The target is a bacterial DUF3127 domain-containing protein.

Target sequence: MEFSGKIIAVLSPKSGVGKATGNEWKAQEYVIESHEQYPKRMCFEVFGGDKIQQFNIQLNEEITVSFDIDARQWQDRWFNSIRAWKVERETTGGLSSPATNVTYTSTPQPSPTNTPEFTQGDANDDLPF

Starting minibinder: SNLAYAEKFYREEFAKLIKKNPEKLDEEYDYLVYEIEKYAGEYAEAYDEVLERVYKEFKALIQ

Folding the sequences together gives this model.
Amino acid sequence: MEFSGKIIAVLSPKSGVGKATGNEWKAQEYVIESHEQYPKRMCFEVFGGDKIQQFNIQLNEEITVSFDIDARQWQDRWFNSIRAWKVERETTGGLSSPATNVTYTSTPQPSPTNTPEFTQGDANDDLPF
Amino acid sequence: SNLAYAEKFYREEFAKLIKKNPEKLDEEYDYLVYEIEKYAGEYAEAYDEVLERVYKEFKALIQ
């Protein structure tokens, strides 16, 4: 299952030690908000220090979360488990470095008319796509 | 009690896990420890004991 939106909360991480494994475990919860007219919010968790570091989820990021859901009964109440297993980011990295030098490509072709169809031939005779 | 239900749940989950992804057994034990600490309140020690016993049983099956 997937949920796309903006990270609006990064909650304090939790940690402990699994007595039988001796491993330190870590968990962190986040809240993501959809871009609908009436936004929905999902609180989800990332379990494992390596995954928390790998996903590196920051406040205000625009991401798509892939997650699994299940439920647990605790003392006659049911609680959801919403556990992320993948995070994808839209390509917005234009802010990371404006060193965009790349646009200075001396195109050896003298585009005689960079026609308004710069948009793939979208121009006039055909209302583009 | 809820402990008997929890033991049944741990056995079912670990049984599925060792057939599909036995290398993830330790991580799932640790995740269930986290859930116990999150939800079990004053009963956490009793749930931890049940979980540990079931984990050790299934861990022994894959060693």

All structures and binding effects described here are predicted by computation, and none is measured.

What does Y29Q/V33E/A40L do to the starting binder? It is predicted to stabilize the complex and becomes the working design. Where Val33 only grazed the target, Glu33 hydrogen-bonds to the backbone of target Lys19 and Ala20, perhaps offsetting the bond to Ala20 that leaves with Tyr29. Further along the binder's second helix, Leu40 extends alanine's contact with target Trp74 to Gln75.

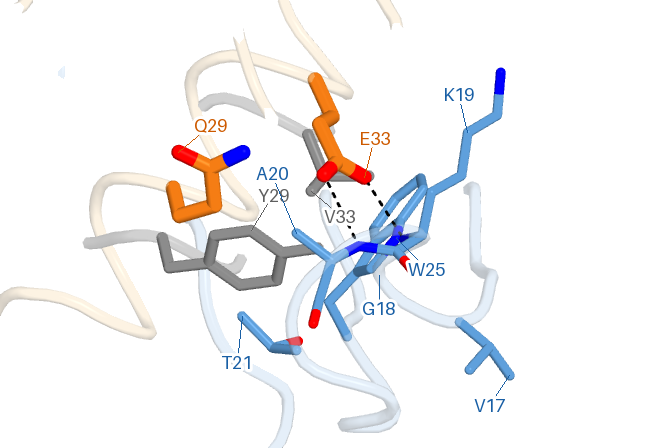
Y29Q and V33E beside target Gly18 to Thr21, with old side chains gray, new ones orange and target residues blue. These views use one predicted model apiece and draw its polar contacts as dashes; only those that persist from model to model count as bonds in the text.

How does N2S/Y43K/Y47N/L51F fare? It underperforms badly in silico and is dropped. Binder Tyr47, on the third helix, lay against target Trp74 and Gln75, while the smaller asparagine hardly reaches Trp74. Ser2 also loses Asn2's contact with target Gln75, and positions 43 and 51 offer little in return. Uncovering this patch is a plausible cost.

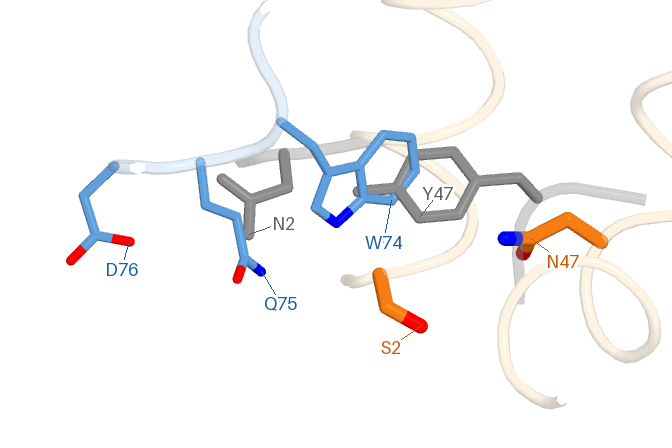
Y47N and N2S near target Trp74, Gln75 and Asp76.

What happens with Y5M/F9M in the first helix? The pair outperforms the working design in silico and is kept. Met5 gives up tyrosine's hydrogen bond to target Gln73, but Met9 touches both target Arg72 and Trp74, where phenylalanine met only Arg72. Binder Tyr10 also gains a hydrogen bond to that tryptophan. Flexible methionines may let the helix settle around it.

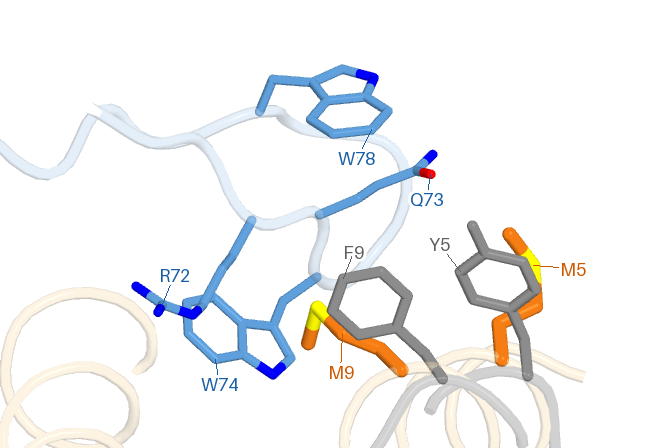
F9M and Y5M near target Arg72, Gln73 and Trp74.

What is the effect of E27Q/Q29F/Y34L? The set is predicted to destabilize the complex and is left behind. Neutral Gln27 cannot keep glutamate's salt bridges, including that to target Arg83, and Phe29 loses touch with target Thr21. Leu34 still meets target Trp25 and Phe47 but lacks tyrosine's hydrogen bond to Glu45. Any of these losses could contribute.

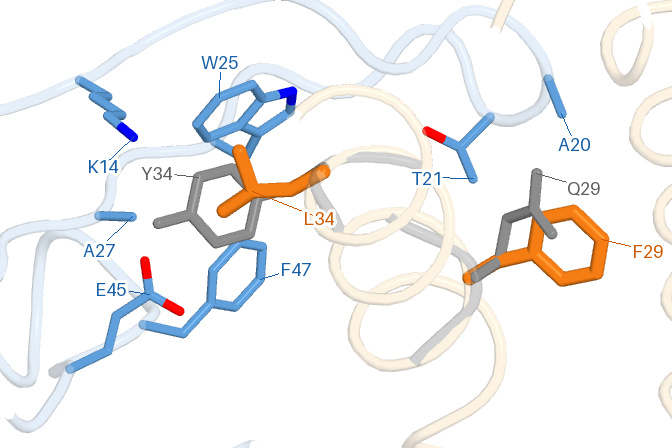
Y34L and Q29F with target Ala20, Thr21, Trp25, Glu45 and Phe47.

Where does Q29H/E33Q/Y47S/Y55N lead? It leads to a large predicted destabilization, so the working design stands. His29 keeps the previous contacts, and Gln33 still bonds to the backbone of target Lys19. The clearer losses are aromatic: Ser47 lets go of target Trp74 and Gln75, and Asn55 of Thr21. Small polar side chains probably cover these surfaces poorly.

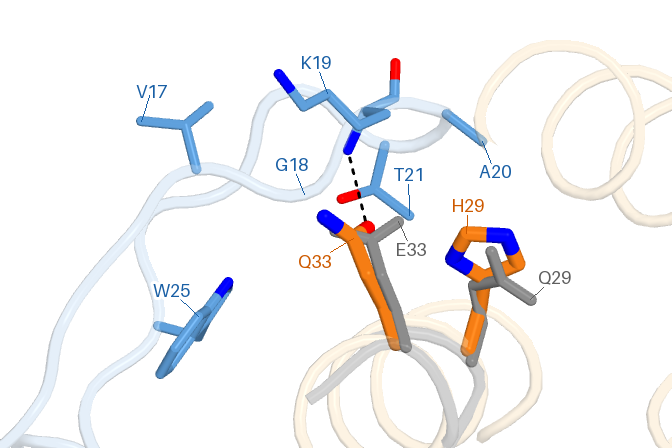
E33Q and Q29H beside target Gly18 to Thr21.

What about the aromatic substitutions M5Y/M9Y/L40F? They underperform by a wide margin in silico and are rejected. Tyr5 touches target Gln73, Tyr9 hydrogen-bonds to Asp70 and Arg72, and Phe40 reaches Phe79. Yet binder positions 9 and 10 both lose target Trp74, suggesting that the extra bulk disturbs the fit around its ring.

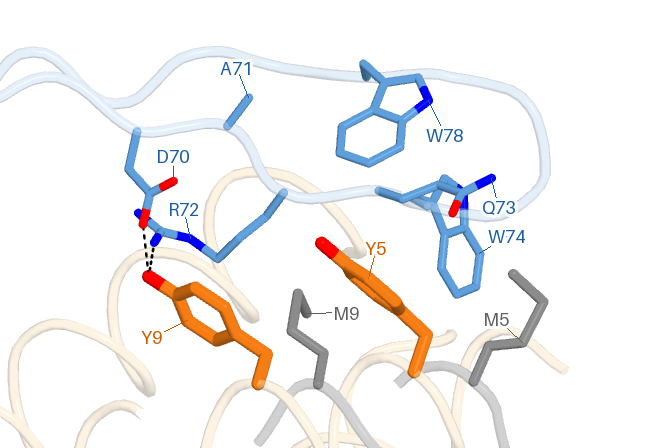
M9Y and M5Y near target Asp70, Arg72, Gln73 and Trp74.

How does the complex respond to Y31W/L40F? It is predicted to be strongly destabilized, and neither substitution is kept. Trp31 covers target Glu45, Phe47 and Arg83 as tyrosine did, but without the hydroxyl, the hydrogen bonds to Glu45 and Ser81 disappear. With Phe40 present, binder residues 9 and 10 again lose target Trp74, so either change could be responsible.

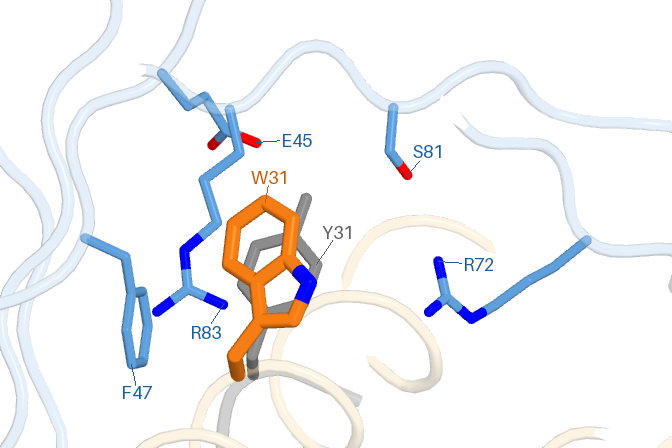
Y31W among target Glu45, Phe47, Ser81 and Arg83.

What comes of N2S/D30T/Y31Q/L32Y? The variant falls far behind in silico and is discarded. Ser2 still touches target Gln75, and Tyr32 adds contact with Trp74, but the middle of the interface thins out. Thr30 loses aspartate's hydrogen bond to target Thr21 and its contact with Phe47. Gln31 trades tyrosine's packing and polar links for a hydrogen bond to target Arg83, apparently a poor exchange.

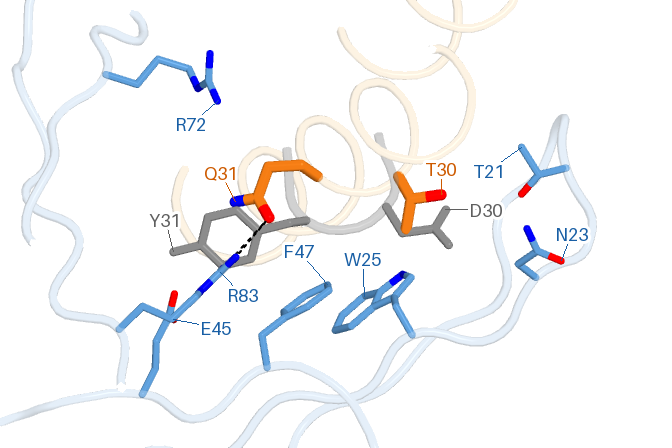
Y31Q and D30T with target Thr21, Trp25, Glu45, Phe47 and Arg83.

What does N2Y/Y10F/Q29Y/E52V bring? It is predicted to stabilize the complex, and all four substitutions carry forward. Tyr2 reaches past target Gln75 to Asp76, while the restored Tyr29 regains Gly18 and the hydrogen bond to Ala20's backbone, now with binder Glu33 alongside. Phe10 stays against target Trp74 despite losing a hydrogen bond, and Val52 gives target Ala20 a nonpolar neighbor. Fuller coverage of both loops may explain the gain.

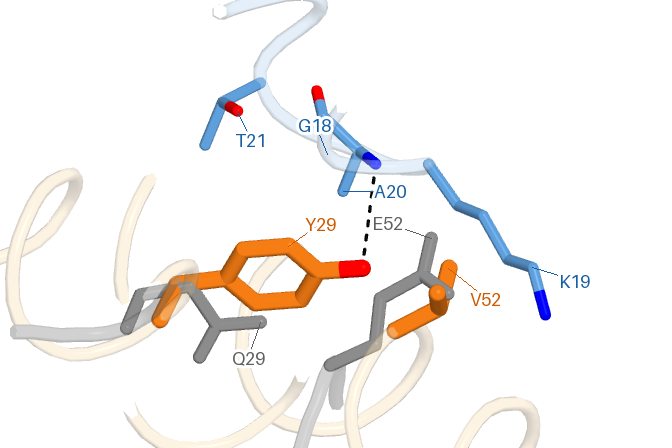
Q29Y and E52V beside target Gly18 to Thr21.

How does Y2M/E28D/Y31F/E35Q compare? It underperforms heavily in silico and is set aside. The shorter Asp28 and neutral Gln35 each lose a salt bridge to target Arg72, and Met2 no longer reaches Asp76. Phe31 keeps its ring against target Phe47 and Arg83 but cannot hydrogen-bond to Glu45 or Ser81. These modest changes in shape remove much polar pairing, the likely cost.

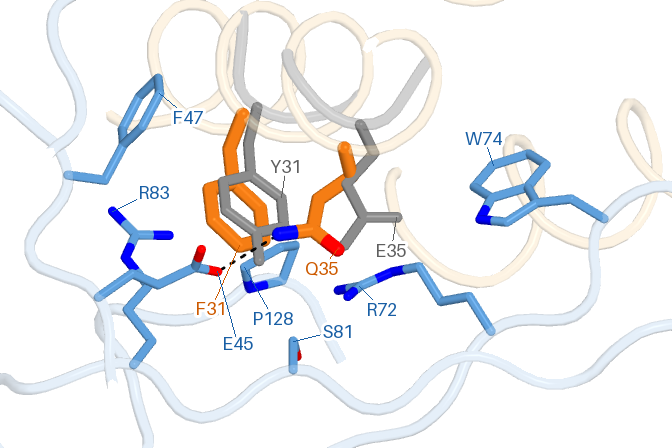
Y31F and E35Q with target Glu45, Phe47, Arg72, Ser81 and Arg83.

What follows from D30E/Y34L/L40I/Y43F? Predicted stability is essentially unchanged, and the working design stays. Glu30 preserves aspartate's contacts and adds a hydrogen bond to target Asn23. Leu34 loses target Glu45 and Ala27 but picks up Lys14, while Ile40 and Phe43 behave like their predecessors. Binder Tyr34 thus seems replaceable, at least in this company.

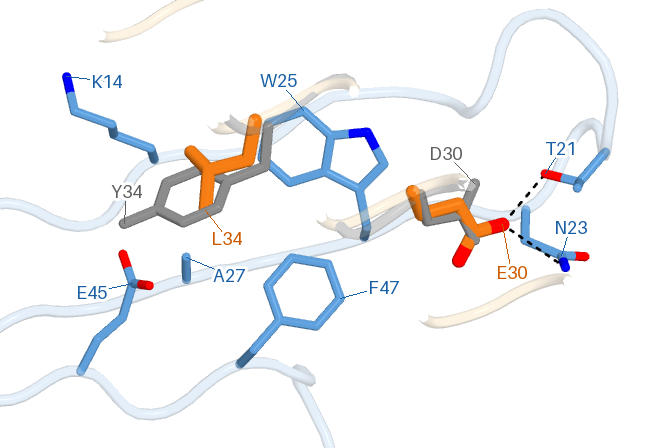
Y34L and D30E with target Lys14, Thr21, Asn23, Trp25 and Glu45.

What difference does K8R/L17V/Y29E/L40M make? It performs about level in silico and is not adopted. Binder positions 8 and 17 make no lasting target contact before or after, and Met40 covers target Trp74 and Gln75 as leucine did. Glu29 keeps only target Ala20, so tyrosine's wider hold on this loop appears dispensable here.

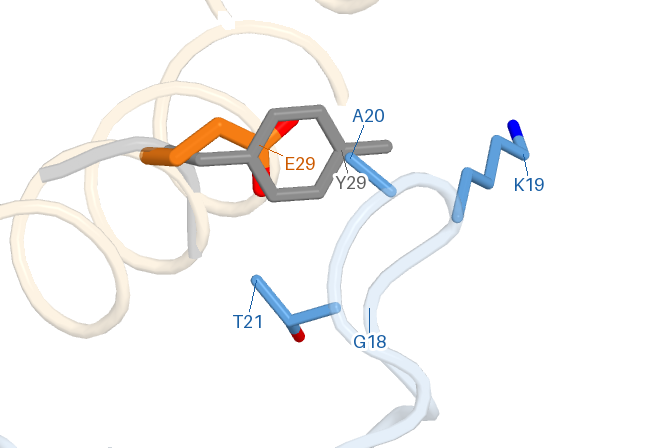
Y29E beside target Gly18 to Thr21.

What is the result of D30W/Y39Q? The pair is predicted to destabilize the complex and is dropped. Trp30 still hydrogen-bonds to target Thr21, and Gln39 still touches Trp74 and Phe79, so the direct contacts explain little. Nearby, binder Glu33 loses target Gly18 and its bond to Trp25, hinting that the large ring unsettles its neighbors.

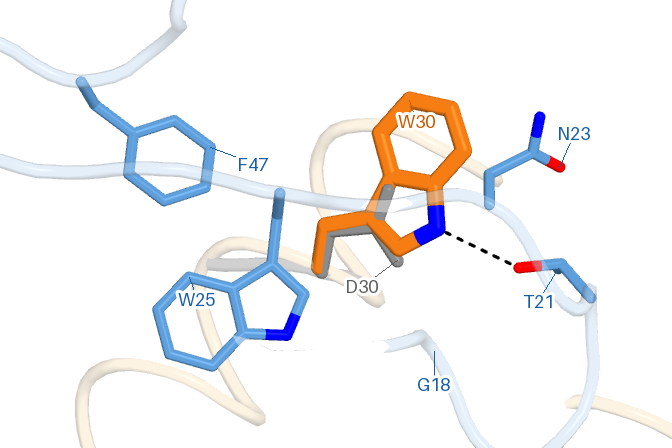
D30W among target Thr21, Asn23, Trp25 and Phe47.

How does M9F/E37Y turn out? It underperforms in silico and is not kept. Phe9 touches target Arg72 and Trp74 just as methionine did, and Tyr37 gains a hydrogen bond to Lys19 where glutamate only brushed Trp25. Elsewhere, binder Tyr2 loses target Asp76 and binder Glu33 loses target Gly18, but the contacts give no clear cause.

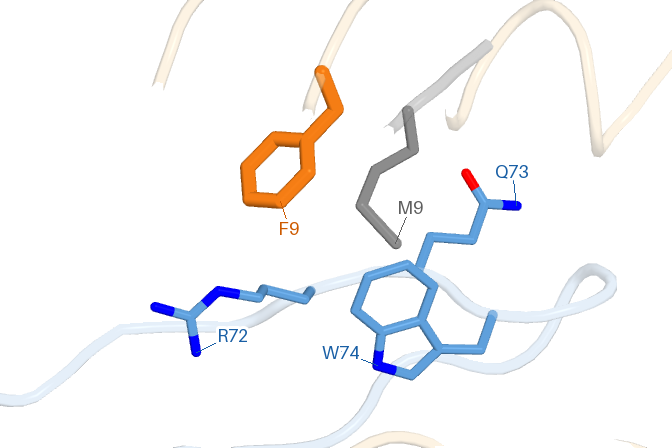
M9F near target Arg72, Gln73 and Trp74.

What does E27F/D30T/Y55H do? A large destabilization is predicted, so the working design remains. Phe27 exchanges a salt bridge with target Arg83 for packing on Phe47, while His55 keeps tyrosine's contacts. Thr30 hydrogen-bonds to target Thr21 this time but again misses Phe47. Threonine's branched side chain, a poor helix former, may be awkward here.

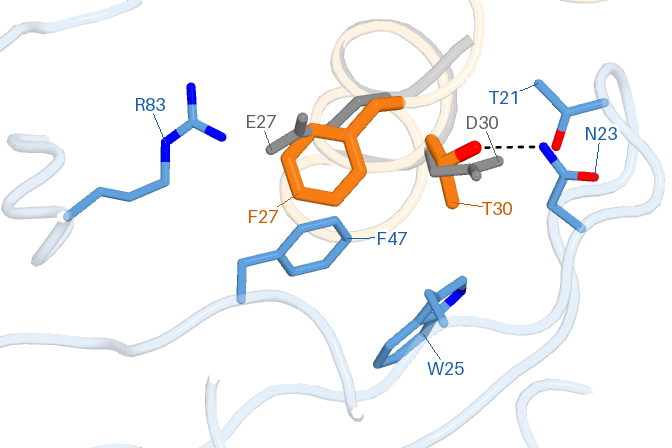
D30T and E27F near target Thr21, Trp25, Phe47 and Arg83, with the old binder overlaid on the new pose.

What happens under Y31I/Y34K/Y39R/L40I? The set underperforms in silico and is rejected. Ile31 retains target Phe47 and Arg83 but loses the bonds to Glu45 and Ser81, although Lys34 forms a salt bridge to Glu45. Arg39 and Ile40 keep their predecessors' partners. Binder Glu27 and Glu35 lose their bridges to target arginines, perhaps because the added positive charge competes for them.

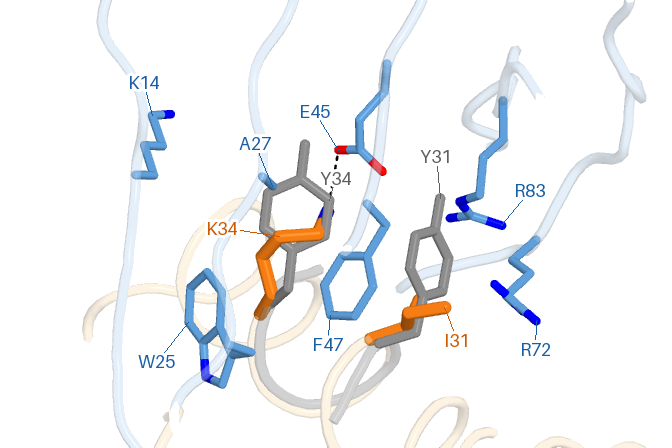
Y34K and Y31I with target Trp25, Glu45, Phe47 and Arg83.

Where does L32Q/E33A/E35D/Y47D leave the binder? It falls far below the working design in silico and is discarded. Binder Leu32, Glu35 and Tyr47 all touched target Trp74, while binder Glu33 held the Lys19 backbone and Trp25. The variant cannot be placed reliably on the target, so its contacts are unknown, though weakening both regions together is a plausible cause.

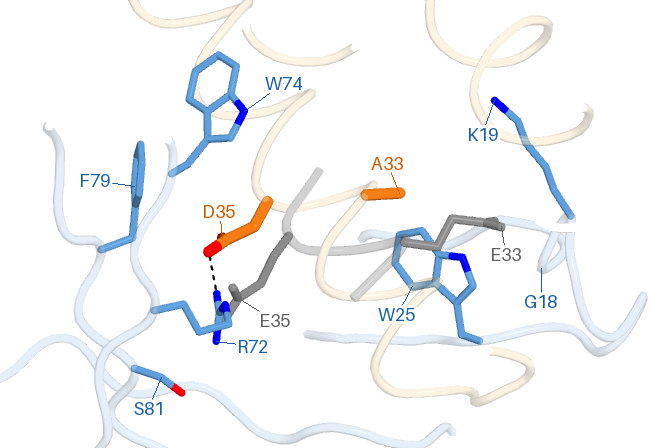
E35D and E33A with target Lys19, Trp25, Arg72 and Trp74.

How does M9E/E27A/E33Y/Y39G perform? It is predicted to destabilize the complex sharply and is dropped. Glu9 leaves target Arg72 and Trp74, and Ala27 gives up the bridge to Arg83. Tyr33 loses glutamate's hydrogen bonds and only skims target Trp25. Gly39 has no side chain to cover target Trp74 and Phe79, and may also loosen the helix.

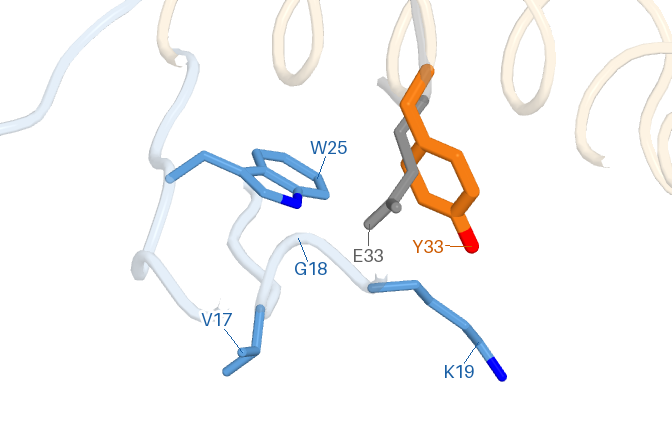
E33Y near target Val17, Gly18, Lys19 and Trp25.

The best design overall comes from the ninth trial. It carries N2Y/Y5M/F9M/Y10F/V33E/A40L/E52V, far outperforms the starting binder in silico and has a confidently predicted interface.

Final sequence: SYLAMAEKMFREEFAKLIKKNPEKLDEEYDYLEYEIEKYLGEYAEAYDEVLVRVYKEFKALIQ

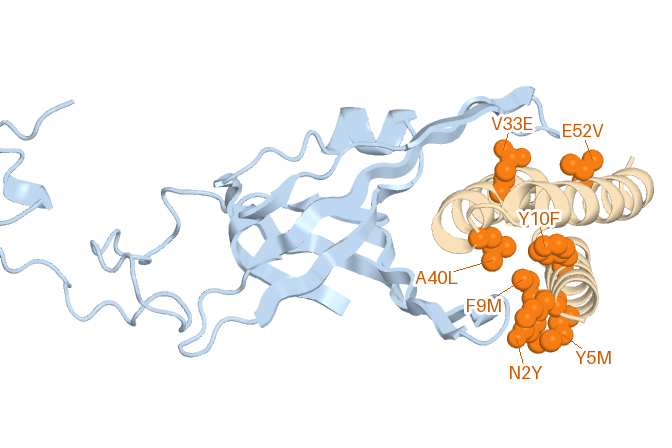
The final complex, with the target pale blue, the binder pale orange and side chains that differ from the start as orange spheres.

The predictions favor a binder whose second helix spans the target's strands and reaches the loops on either side. Since substitutions always came in groups, the preferences at individual positions are inferences.

At the center, the favored residue is binder Tyr31, whose ring lies on target Phe47 and Arg83 while its hydroxyl engages Glu45 and Ser81. Every variant replacing it underperforms in silico. Binder position 30 suits aspartate or glutamate facing target Thr21, and Glu33 suits the neighboring loop backbone and Trp25. Binder Glu27, Glu28 and Glu35 complement target Arg72 and Arg83, while binder Lys38, never varied, pairs with target Glu29 and Glu45.

Around target Trp74, the predictions favor a close, largely nonpolar fit from binder Met9, Phe10, Leu32, Tyr39 and Tyr47, with leucine, isoleucine or methionine at 40. Binder positions 29 and 34 appear more forgiving. They argue against phenylalanine at 40, threonine at 30, small polar residues at 47, and removing the acids that face the target's arginines.